Recognition of a Helical Face on a Plasmid Stabilization Protein by a Nanobody

An aspartate stands on a helical face of this target, with a glutamine and a leucine close by in the same helix. It offers a negative charge and hydrogen-bonding groups within a surface that is otherwise largely greasy and aromatic. The target is a plasmid stabilization system protein from Gammaproteobacteria, and the binder is a nanobody, a single antibody domain that reads its target mainly through three loops, CDR1, CDR2 and CDR3. No structure or change in binding described here was measured; all of them were computed.

Target sequence: MRFEYSFAFRDQLHDRFYYLARHIGQIATQELLDSFIAGFEGRVNGHPESTPLCIEAADLGFTTYHDYVDPKLQLRAIYRFSESEGIVYPLLFLSTKQSIRQALIQYCLRQ
Starting binder sequence: QVQLQESGGGLVQPGGSLRLSCAASGTISNILFTGWYRQAPGKERELVASIIFDDFKVYAESVEGRFTISRDNVKNTLYLQMNSLKPEDTAMYYCRDRYTNSWGQGTQVTVSS

Structure prediction before any mutation:
């Protein structure tokens, strides 16, 4: 299964790296974020629809978006799956404290 | 699975340049952390540079502006171009991908007058 990360996702991960690196150092930050990505890809590989639907996205008309949460890391990925392509599209990388609705609105308006 | 082998180290004068290579026996993932680390005697191993996805690069503050990480996906090779080398860059250099469970032997870089 192939993953194609959006520019928004990449920028958000980059911003999180710089924030965390100032507090826990670059090595610990790289291990933490790599662990999140590995857990995310491991969960959705072969089973991309096994995570809950994103309710906030459904309220905006996007009824096929999914919400992956790592509760230990307090991080999440909002993604969609294209069955015809066999591609997972991770759209947003957020902390669990960020507003999913506001992040989705900003993402959609900038498309 | 990926096996990584470092090369390109050597003895160089201050201000000199070296290019390190990390050859991979499998496909280096474009989605995961791939990077260079170094360890000087008596010190802890530190991140030097990493590339995340295919376009986001991270550098230690001590090497930013002097070192450049790059990847050749056709050759499955990770590079570290080291310019303006200083004596404090002397260390054993290692490459790593997230699937590598152990550190290899590395390649020695020595910067000395």
């Amino acid at each position: 299964m192939r993953f194609e990360y959006s520019f928004a996702f990449r920028d958000q991960l980059h911003d999180r790296f710089y924030y965390l690196a100032r507090h826990i150092g670059q090595i610990a930050t790289q291990e933490l974020l790599d662990s999140f990505i590995a857990g995310f890809e491991g969960r959705v590989n072969g089973h991309p629809e096994s995570t809950p639907l994103c309710i906030e996205a459904a309220d905006l008309g996007f009824t096929t978006y999914h919400d992956y949460v790592d509760p230990k890391l307090q991080l999440r990925a909002i993604y969609r799956f294209s069955e015809s392509e066999g591609i997972v599209y991770p759209l947003l990388f957020l902390s669990t404290k960020q507003s999913i609705r506001q992040a989705l609105i900003q993402y959609c308006l900038r498309q | 699975q990926v096996q990584l082998q470092e090369s390109g180290g050597g003895l160089v004068q201050p201000g000199g340049s070296l290019r390190l290579s990390c050859a991979a026996s499998g496909t280096i993932s474009n989605i995961l952390f791939t990077g260079w680390y170094r360890q000087a005697p008596g010190k802890e191993r530190e991140l030097v540079a990493s590339i995340i996805f295919d376009d986001f690069k991270v550098y230690a503050e001590s090497v930013e502006g002097r070192f450049t990480i790059s990847r050749d996906n056709v050759k499955n090779t990770l590079y570290l171009q080291m310019n303006s080398l200083k004596p404090e860059d002397t260390a054993m250099y290692y490459c790593r991908d997230r699937y590598t469970n152990s550190w290899g032997q590395g390649t020695q870089v020595t910067v000395s007058s």

Numbering runs sequentially along each chain and does not follow an antibody scheme. The aspartate is the target's Asp34, and its neighbors are Gln30 and Leu33. In the starting model, the binder's Phe33 (CDR1) covers all three, while Arg98 (CDR3) forms salt bridges with Asp34 and Glu41. From CDR2, Phe53 lies against Tyr5, Phe9, Arg10 and Leu13, Asp55 pairs with Arg10, Phe56 meets His14 and Val58 meets Phe17. This design is the first incumbent, against which the first trial is compared.

Trial 1. If serine 50 to aspartate is tested, it should come out behind the incumbent, which therefore stays. Residue 50 lies in CDR2, where the serine only grazes the target's Gln30. With aspartate there, the model finds no dependable placement for the binder. A likely reason is that the new negative charge finds no positive partner in the neutral Gln30.

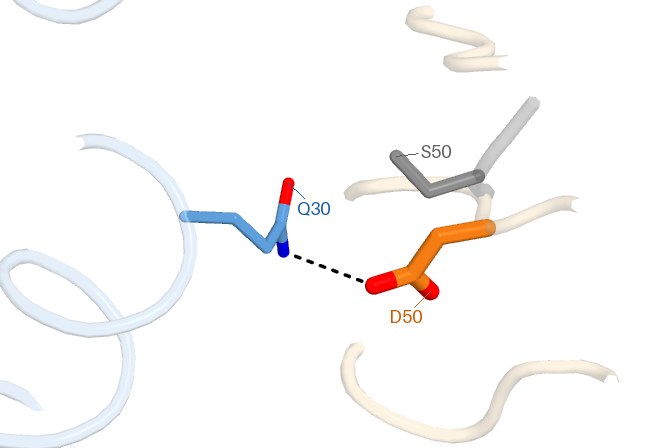
Serine 50 to aspartate beside the target's Gln30, with the old side chain in gray, the new one in orange and the target in blue. Each close-up shows one of several predicted models, with close polar atoms joined by dashes; the discussion ignores those that don't recur across predictions.

Trial 2. For phenylalanine 53 to valine, the model expects binding to hold at about the same level, and the incumbent is kept. The CDR2 phenylalanine touches Tyr5, Phe9, Arg10 and Leu13; the smaller valine keeps only Arg10 and Leu13. The binder shifts, bringing its Asn30 against Glu4 and Tyr5 and its Leu32 against Tyr5. These new contacts may offset the lost aromatic surface.

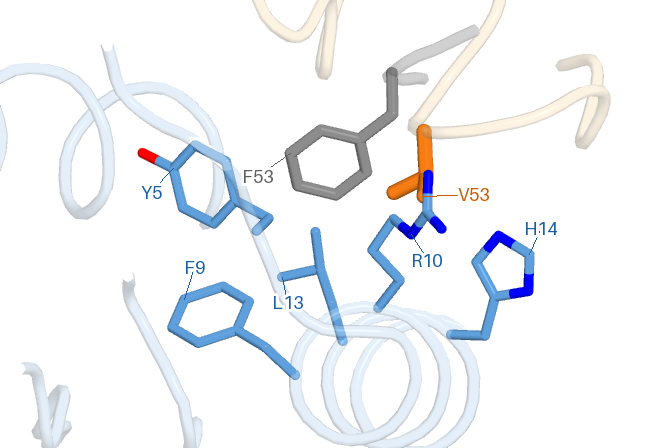
Phenylalanine 53 to valine near the target's Tyr5, Phe9, Arg10, Leu13 and His14.

Trial 3. Carrying arginine 98 to phenylalanine, the binder is, in relation to the incumbent, impaired in predicted binding, and the mutation is dropped. The CDR3 arginine bridges two acids of the target, Asp34 and Glu41. Phenylalanine leaves the model without a trustworthy pose, probably because an uncharged ring cannot replace those salt bridges.

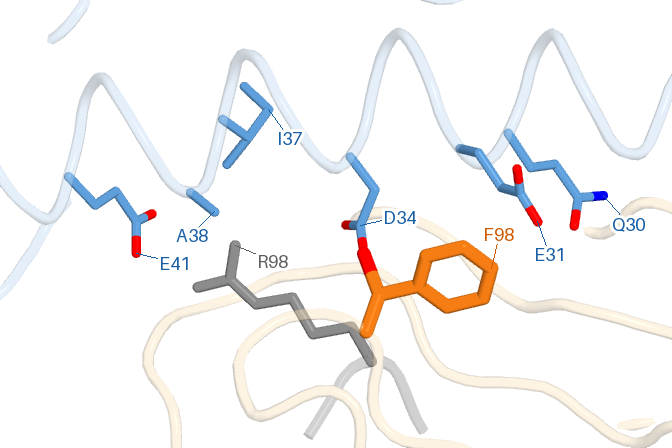
Arginine 98 to phenylalanine near the target's Asp34 and Glu41, with Gln30, Glu31, Ile37 and Ala38 also drawn.

Trial 4. Given phenylalanine 33 to serine with isoleucine 52 to phenylalanine, the model would expect improved binding, and the pair becomes the incumbent. Ser33 in CDR1 still touches Gln30 and now hydrogen-bonds to Asp34 through both its backbone and its side chain. In CDR2, Ile52 had only brushed Leu13 and Phe17, whereas Phe52 covers Gln30, Leu33 and Asp34. The pair seems to add polar contacts to Asp34 without giving up aromatic cover, though the two mutations cannot be credited separately.

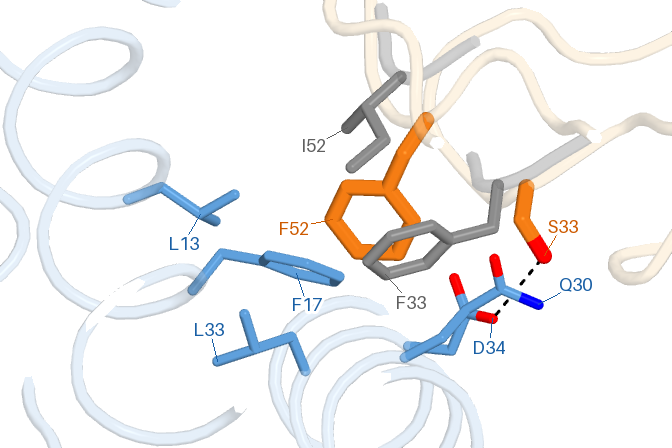
Phenylalanine 33 to serine and isoleucine 52 to phenylalanine around the target's Leu13, Phe17, Gln30, Leu33 and Asp34.

Trial 5. Taken together, serine 33 to asparagine and aspartate 54 to tryptophan give a variant that is predicted to bind the target far less tightly than the incumbent, which stays. Ser33 holds Asp34 by hydrogen bonds, and Asp54 in CDR2 lies loosely near Arg10. Neither replacement has a reliable modelled position. Added bulk at both sites is a plausible cause, but the trial cannot say which mutation does the harm.

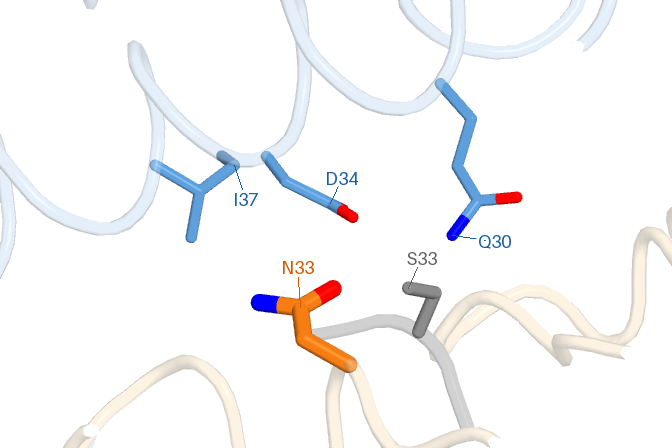
Serine 33 to asparagine near the target's Gln30, Asp34 and Ile37.

Trial 6. If phenylalanine 53 to isoleucine and aspartate 55 to glutamate are tested together, they should come out about level with the incumbent, which is retained. Ile53 trades Tyr5, Phe9 and Arg10 for Leu13 and His14. Glu55 loses the salt bridge that Asp55 made with Arg10, but the binder's Asp54 forms one instead. Phe52 also reaches Phe17, while Tyr37 gives up its hydrogen bond to Gln30. The preserved charge pairing at Arg10 may help explain the even result.

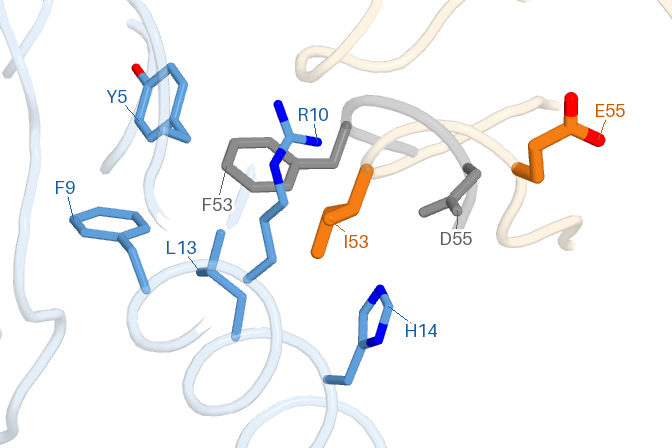
Phenylalanine 53 to isoleucine and aspartate 55 to glutamate near the target's Tyr5, Phe9, Arg10, Leu13 and His14.

Trial 7. For phenylalanine 53 to leucine with lysine 57 to leucine, the model expects binding to rise, and both mutations are carried forward. Leu53 rests on Leu13 and His14 in place of Tyr5, Phe9 and Arg10. Residue 57, also in CDR2, has only a marginal contact either way, first with Tyr18 and then with Gln26. Nearby, Asn30 gains a hydrogen bond to Arg10 and Ile31 settles on Arg10 and Leu13, while Tyr37 loses its bond to Gln30. The fuller CDR1 contact may account for the gain, which belongs to the pair.

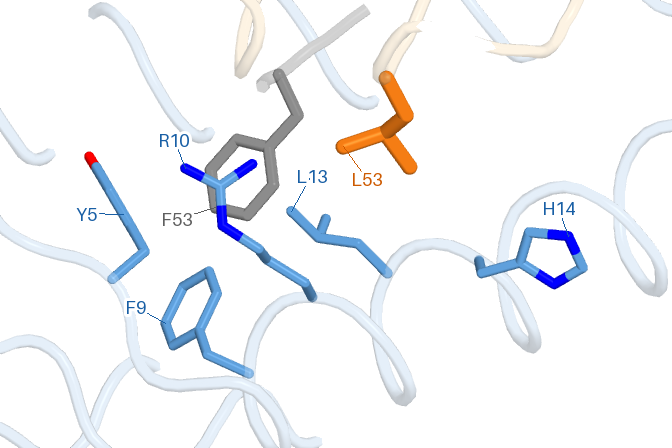
Phenylalanine 53 to leucine near the target's Tyr5, Phe9, Arg10, Leu13 and His14.

Trial 8. Carrying isoleucine 31 to leucine and leucine 57 to isoleucine, the binder is, in relation to the incumbent, impaired in predicted binding, so neither is kept. Leu31 in CDR1 retains Tyr5, Arg10 and Leu13 and even adds Ile37. Ile57 loses only a faint touch on Gln26. These contacts do not explain the decline.

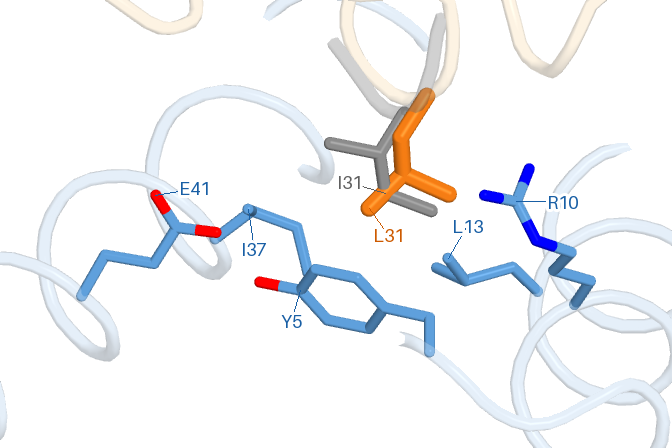
Isoleucine 31 to leucine near the target's Tyr5, Arg10, Leu13, Ile37 and Glu41.

Trial 9. Given serine 33 to glutamate, leucine 53 to phenylalanine, phenylalanine 56 to isoleucine and valine 58 to lysine, the model would expect greatly diminished binding, and the incumbent stands. The four original residues hold Gln30 and Asp34, Leu13 and His14, His14 and Phe17, and Gln26 and Ile27 respectively. None of the replacements has a dependable modelled position. Glutamate facing the like-charged Asp34 is one probable problem, but the blame cannot be divided among the four.

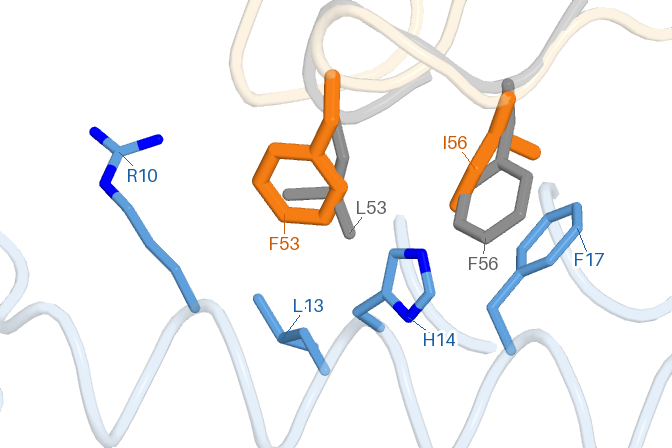
Leucine 53 to phenylalanine and phenylalanine 56 to isoleucine, laid onto the earlier design's pose, near the target's Arg10, Leu13, His14 and Phe17.

Trial 10. Taken alone, the serine 33 to glutamine variant is predicted to bind the target far less tightly than the incumbent, which remains. Serine touches Gln30 and hydrogen-bonds to Asp34 through backbone and side chain. Glutamine is also polar and uncharged, yet the model cannot place it with confidence. Its greater length is the likely difficulty, since this spot beside Phe52 seems to suit a small residue.

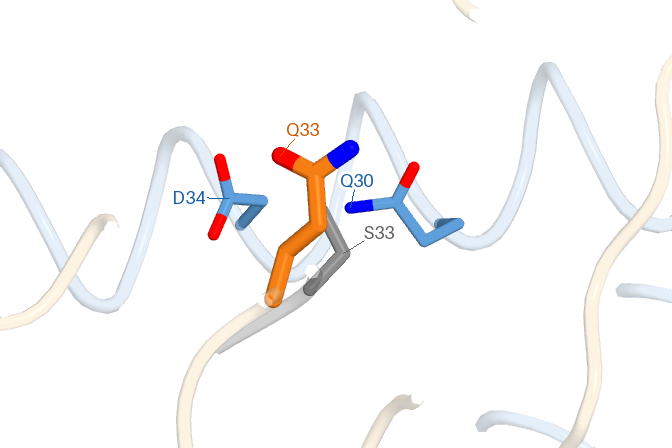
Serine 33 to glutamine near the target's Gln30 and Asp34.

Trial 11. If serine 50 to glycine is tested, it should come out far behind the incumbent, and it is set aside. Ser50 now hydrogen-bonds to Gln30, and glycine, having no side chain to do so, leaves only a faint contact. Ser33 picks up a bond to Gln30, but Phe52 loses its hold on that residue. The missing hydroxyl is a reasonable explanation, though perhaps not a complete one for so large a drop.

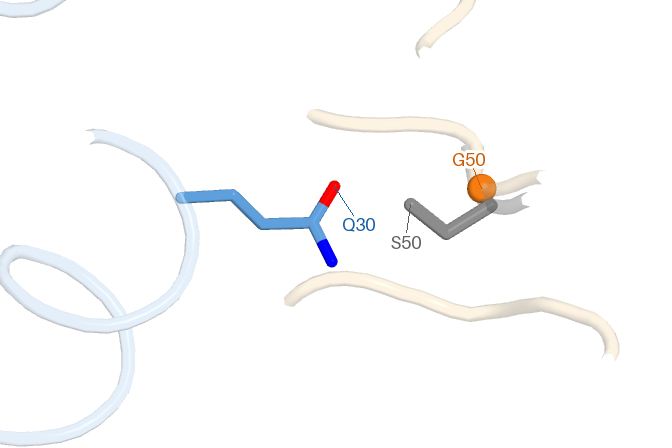
Serine 50 to glycine beside the target's Gln30.

Trial 12. For threonine 34 to valine, the model expects binding to rise, and valine joins the incumbent. Residue 34 of the binder, in CDR1, has no steady contact with the target before or after. Elsewhere, the backbone of Asn30 gains a hydrogen bond to Arg10, while Phe52 no longer lies against Gln30. These mixed changes do not clearly account for the improvement.

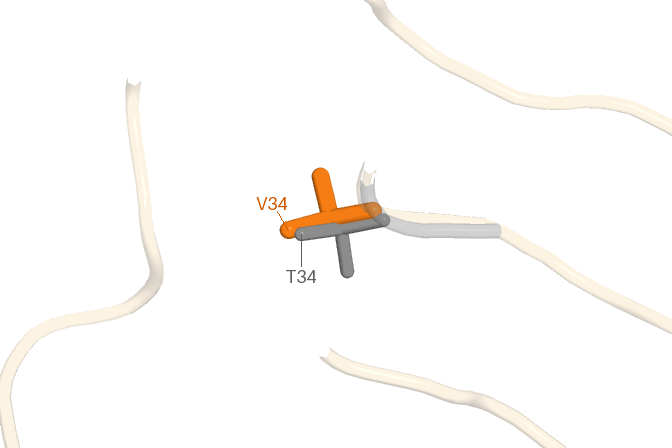
Threonine 34 to valine, with no target residue close enough to be drawn.

Trial 13. Carrying phenylalanine 56 to isoleucine, the binder is, in relation to the incumbent, improved in predicted binding, and the mutation is carried forward. In CDR2, Phe56 meets His14 and Phe17; Ile56 keeps both and adds Tyr18. Phe52 also recovers its contact with Gln30. A compact, greasy side chain probably fits well among these aromatic residues.

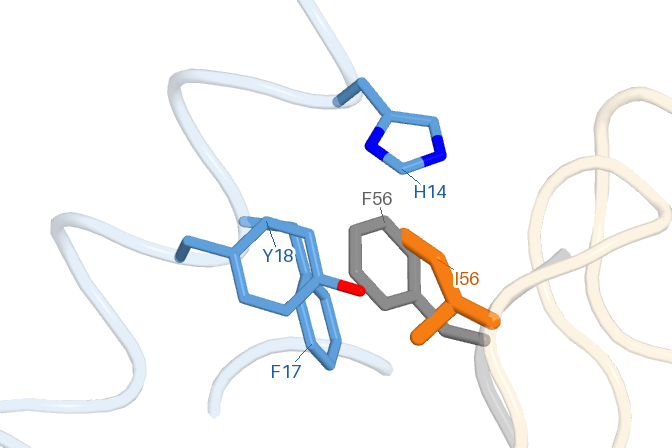
Phenylalanine 56 to isoleucine near the target's His14, Phe17 and Tyr18.

Trial 14. Given phenylalanine 52 to leucine and valine 58 to alanine, the model would expect diminished binding, and the incumbent is unchanged. Leu52 loses Phe17 but gains Leu13, keeping Gln30, Leu33 and Asp34. Ala58 swaps Ile27 for Gln30. The binder shifts: Leu53 gains Tyr5 and Phe9 and Ile56 gains Leu13, but Asn30 loses both hydrogen bonds to Arg10 and Leu32 leaves Asp34. Two smaller side chains probably anchor the loop less firmly, though their effects are not separated.

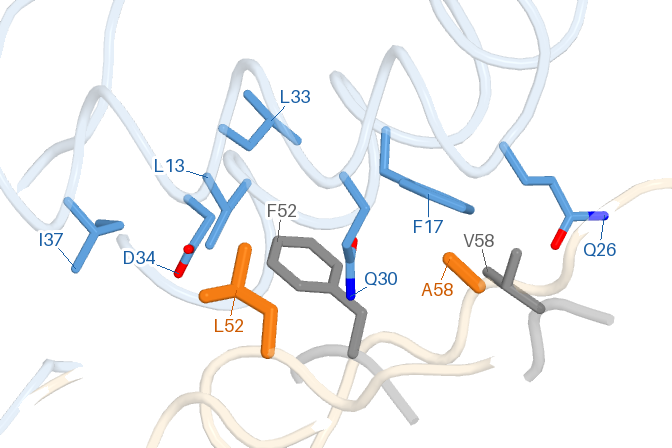
Phenylalanine 52 to leucine and valine 58 to alanine around the target's Leu13, Phe17, Gln26, Gln30, Leu33, Asp34 and Ile37.

Trial 15. Taken together, serine 33 to phenylalanine and phenylalanine 52 to tyrosine give a variant that is predicted to bind the target far less tightly than the incumbent, which holds its place. Phe33 still touches Gln30 and Asp34 but makes neither of serine's hydrogen bonds to Asp34. Tyr52 keeps every contact of Phe52 and adds one such bond. Asn30 loses its bonds to Arg10, and Leu32 its contact with Asp34. Tyrosine's single new bond seems unable to offset these losses.

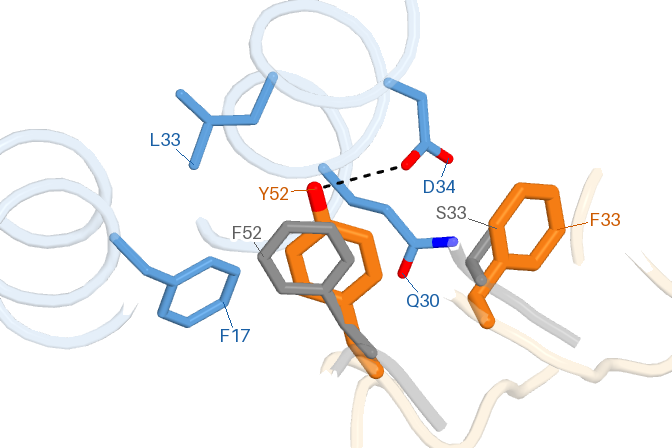
Serine 33 to phenylalanine and phenylalanine 52 to tyrosine around the target's Phe17, Gln30, Leu33 and Asp34.

Trial 16. If isoleucine 31 to valine, serine 50 to asparagine, phenylalanine 52 to leucine and leucine 53 to proline are tested together, they should come out far behind the incumbent, which is kept. The original residues span the site from Tyr5 to Ile37, and Ser50 bonds to Gln30. The model offers no reliable pose for the variant. Proline's rigidity may disturb CDR2, but no single mutation can be held responsible.

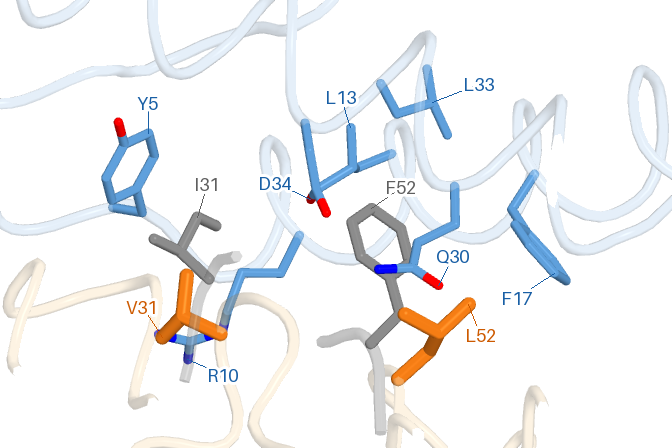
Isoleucine 31 to valine and phenylalanine 52 to leucine near the target's Tyr5, Arg10, Leu13, Phe17, Gln30, Leu33 and Asp34.

Trial 17. For isoleucine 28 to leucine, leucine 32 to tyrosine, aspartate 54 to glutamate and tyrosine 99 to lysine, the model expects binding to rise, and all four enter the incumbent. Leu32 touches Asp34 and Ile37; Tyr32 covers Ile37, Ala38 and Glu41 and hydrogen-bonds to Glu41. Tyr99 in CDR3 had made that bond, and Lys99 makes no steady contact. Residues 28 and 54 have none before or after, and Phe52 leaves Asp34. Tyr32 appears to take over the role of Tyr99, but the gain belongs to the group.

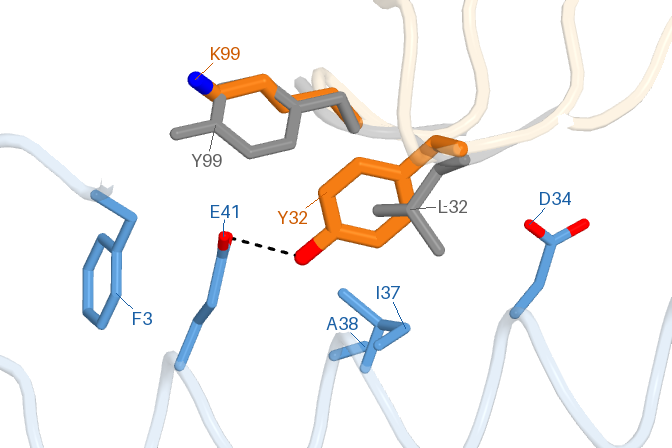
Leucine 32 to tyrosine and tyrosine 99 to lysine near the target's Phe3, Asp34, Ile37, Ala38 and Glu41.

Trial 18. Carrying arginine 98 to asparagine, the binder is, in relation to the incumbent, about unchanged in predicted binding, and the mutation is not adopted. Arg98 now only rests against Asp34, without a salt bridge, and Asn98 merely grazes it. Ser33 gains a hydrogen bond to Gln30. With no salt bridge left to lose, removing the charge probably costs little.

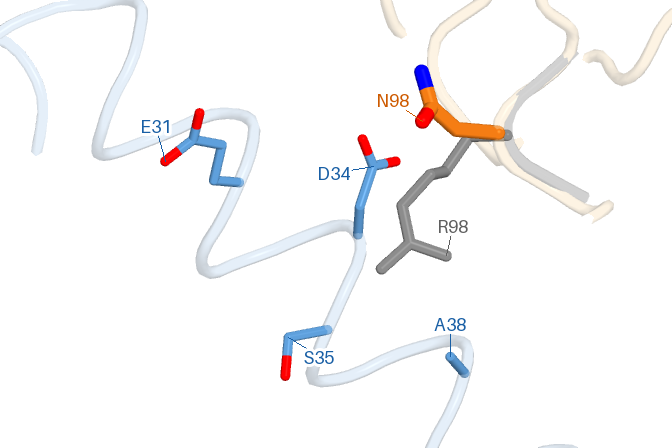
Arginine 98 to asparagine near the target's Glu31, Asp34, Ser35 and Ala38.

The best design overall is the incumbent left by trial 17, and its predicted binding is far better than that of the starting binder.

Final binder sequence: QVQLQESGGGLVQPGGSLRLSCAASGTLSNIYSVGWYRQAPGKERELVASIFLEDILVYAESVEGRFTISRDNVKNTLYLQMNSLKPEDTAMYYCRDRKTNSWGQGTQVTVSS

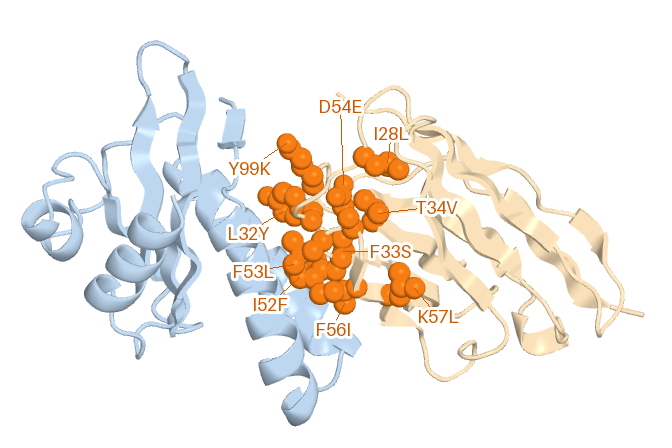
The whole final complex, with the target in pale blue, the binder in pale orange and the side chains that differ from the start as orange spheres.

What the predictions favor on this target is a small polar contact at Asp34 and Gln30, framed by well-fitted greasy side chains. At binder position 33, serine bonds to Asp34. Glutamine alone fares far worse there, and asparagine, glutamate and phenylalanine all appear in failing combinations. At position 50, serine suits Gln30, while aspartate and glycine each fall behind on their own.

Position 52 favors phenylalanine against Phe17 and Leu33; leucine and tyrosine occur only in losing groups, so the case against them is less certain. Position 53 accepts aliphatic residues over Leu13 and His14, with leucine in the best design, though its gain came alongside a second mutation. Position 56 favors isoleucine among His14, Phe17 and Tyr18, as a single mutation shows. Valine at 58 covers Phe17, Gln26 and Ile27; alanine and lysine there were tried only in losing groups.

In CDR1, isoleucine 31 serves Tyr5, Arg10 and Leu13, and asparagine 30 bonds to Arg10, though position 30 was never varied. Tyrosine 32 reaches Ile37, Ala38 and Glu41 within a favorable group. Arginine 98 appears to matter most when it bridges the target's acids, and much less once it does not. The things to avoid are bulk or negative charge at 33, and loss of the serine at 50. Valine 34 is a reminder that a residue without target contacts can still shift the predicted result.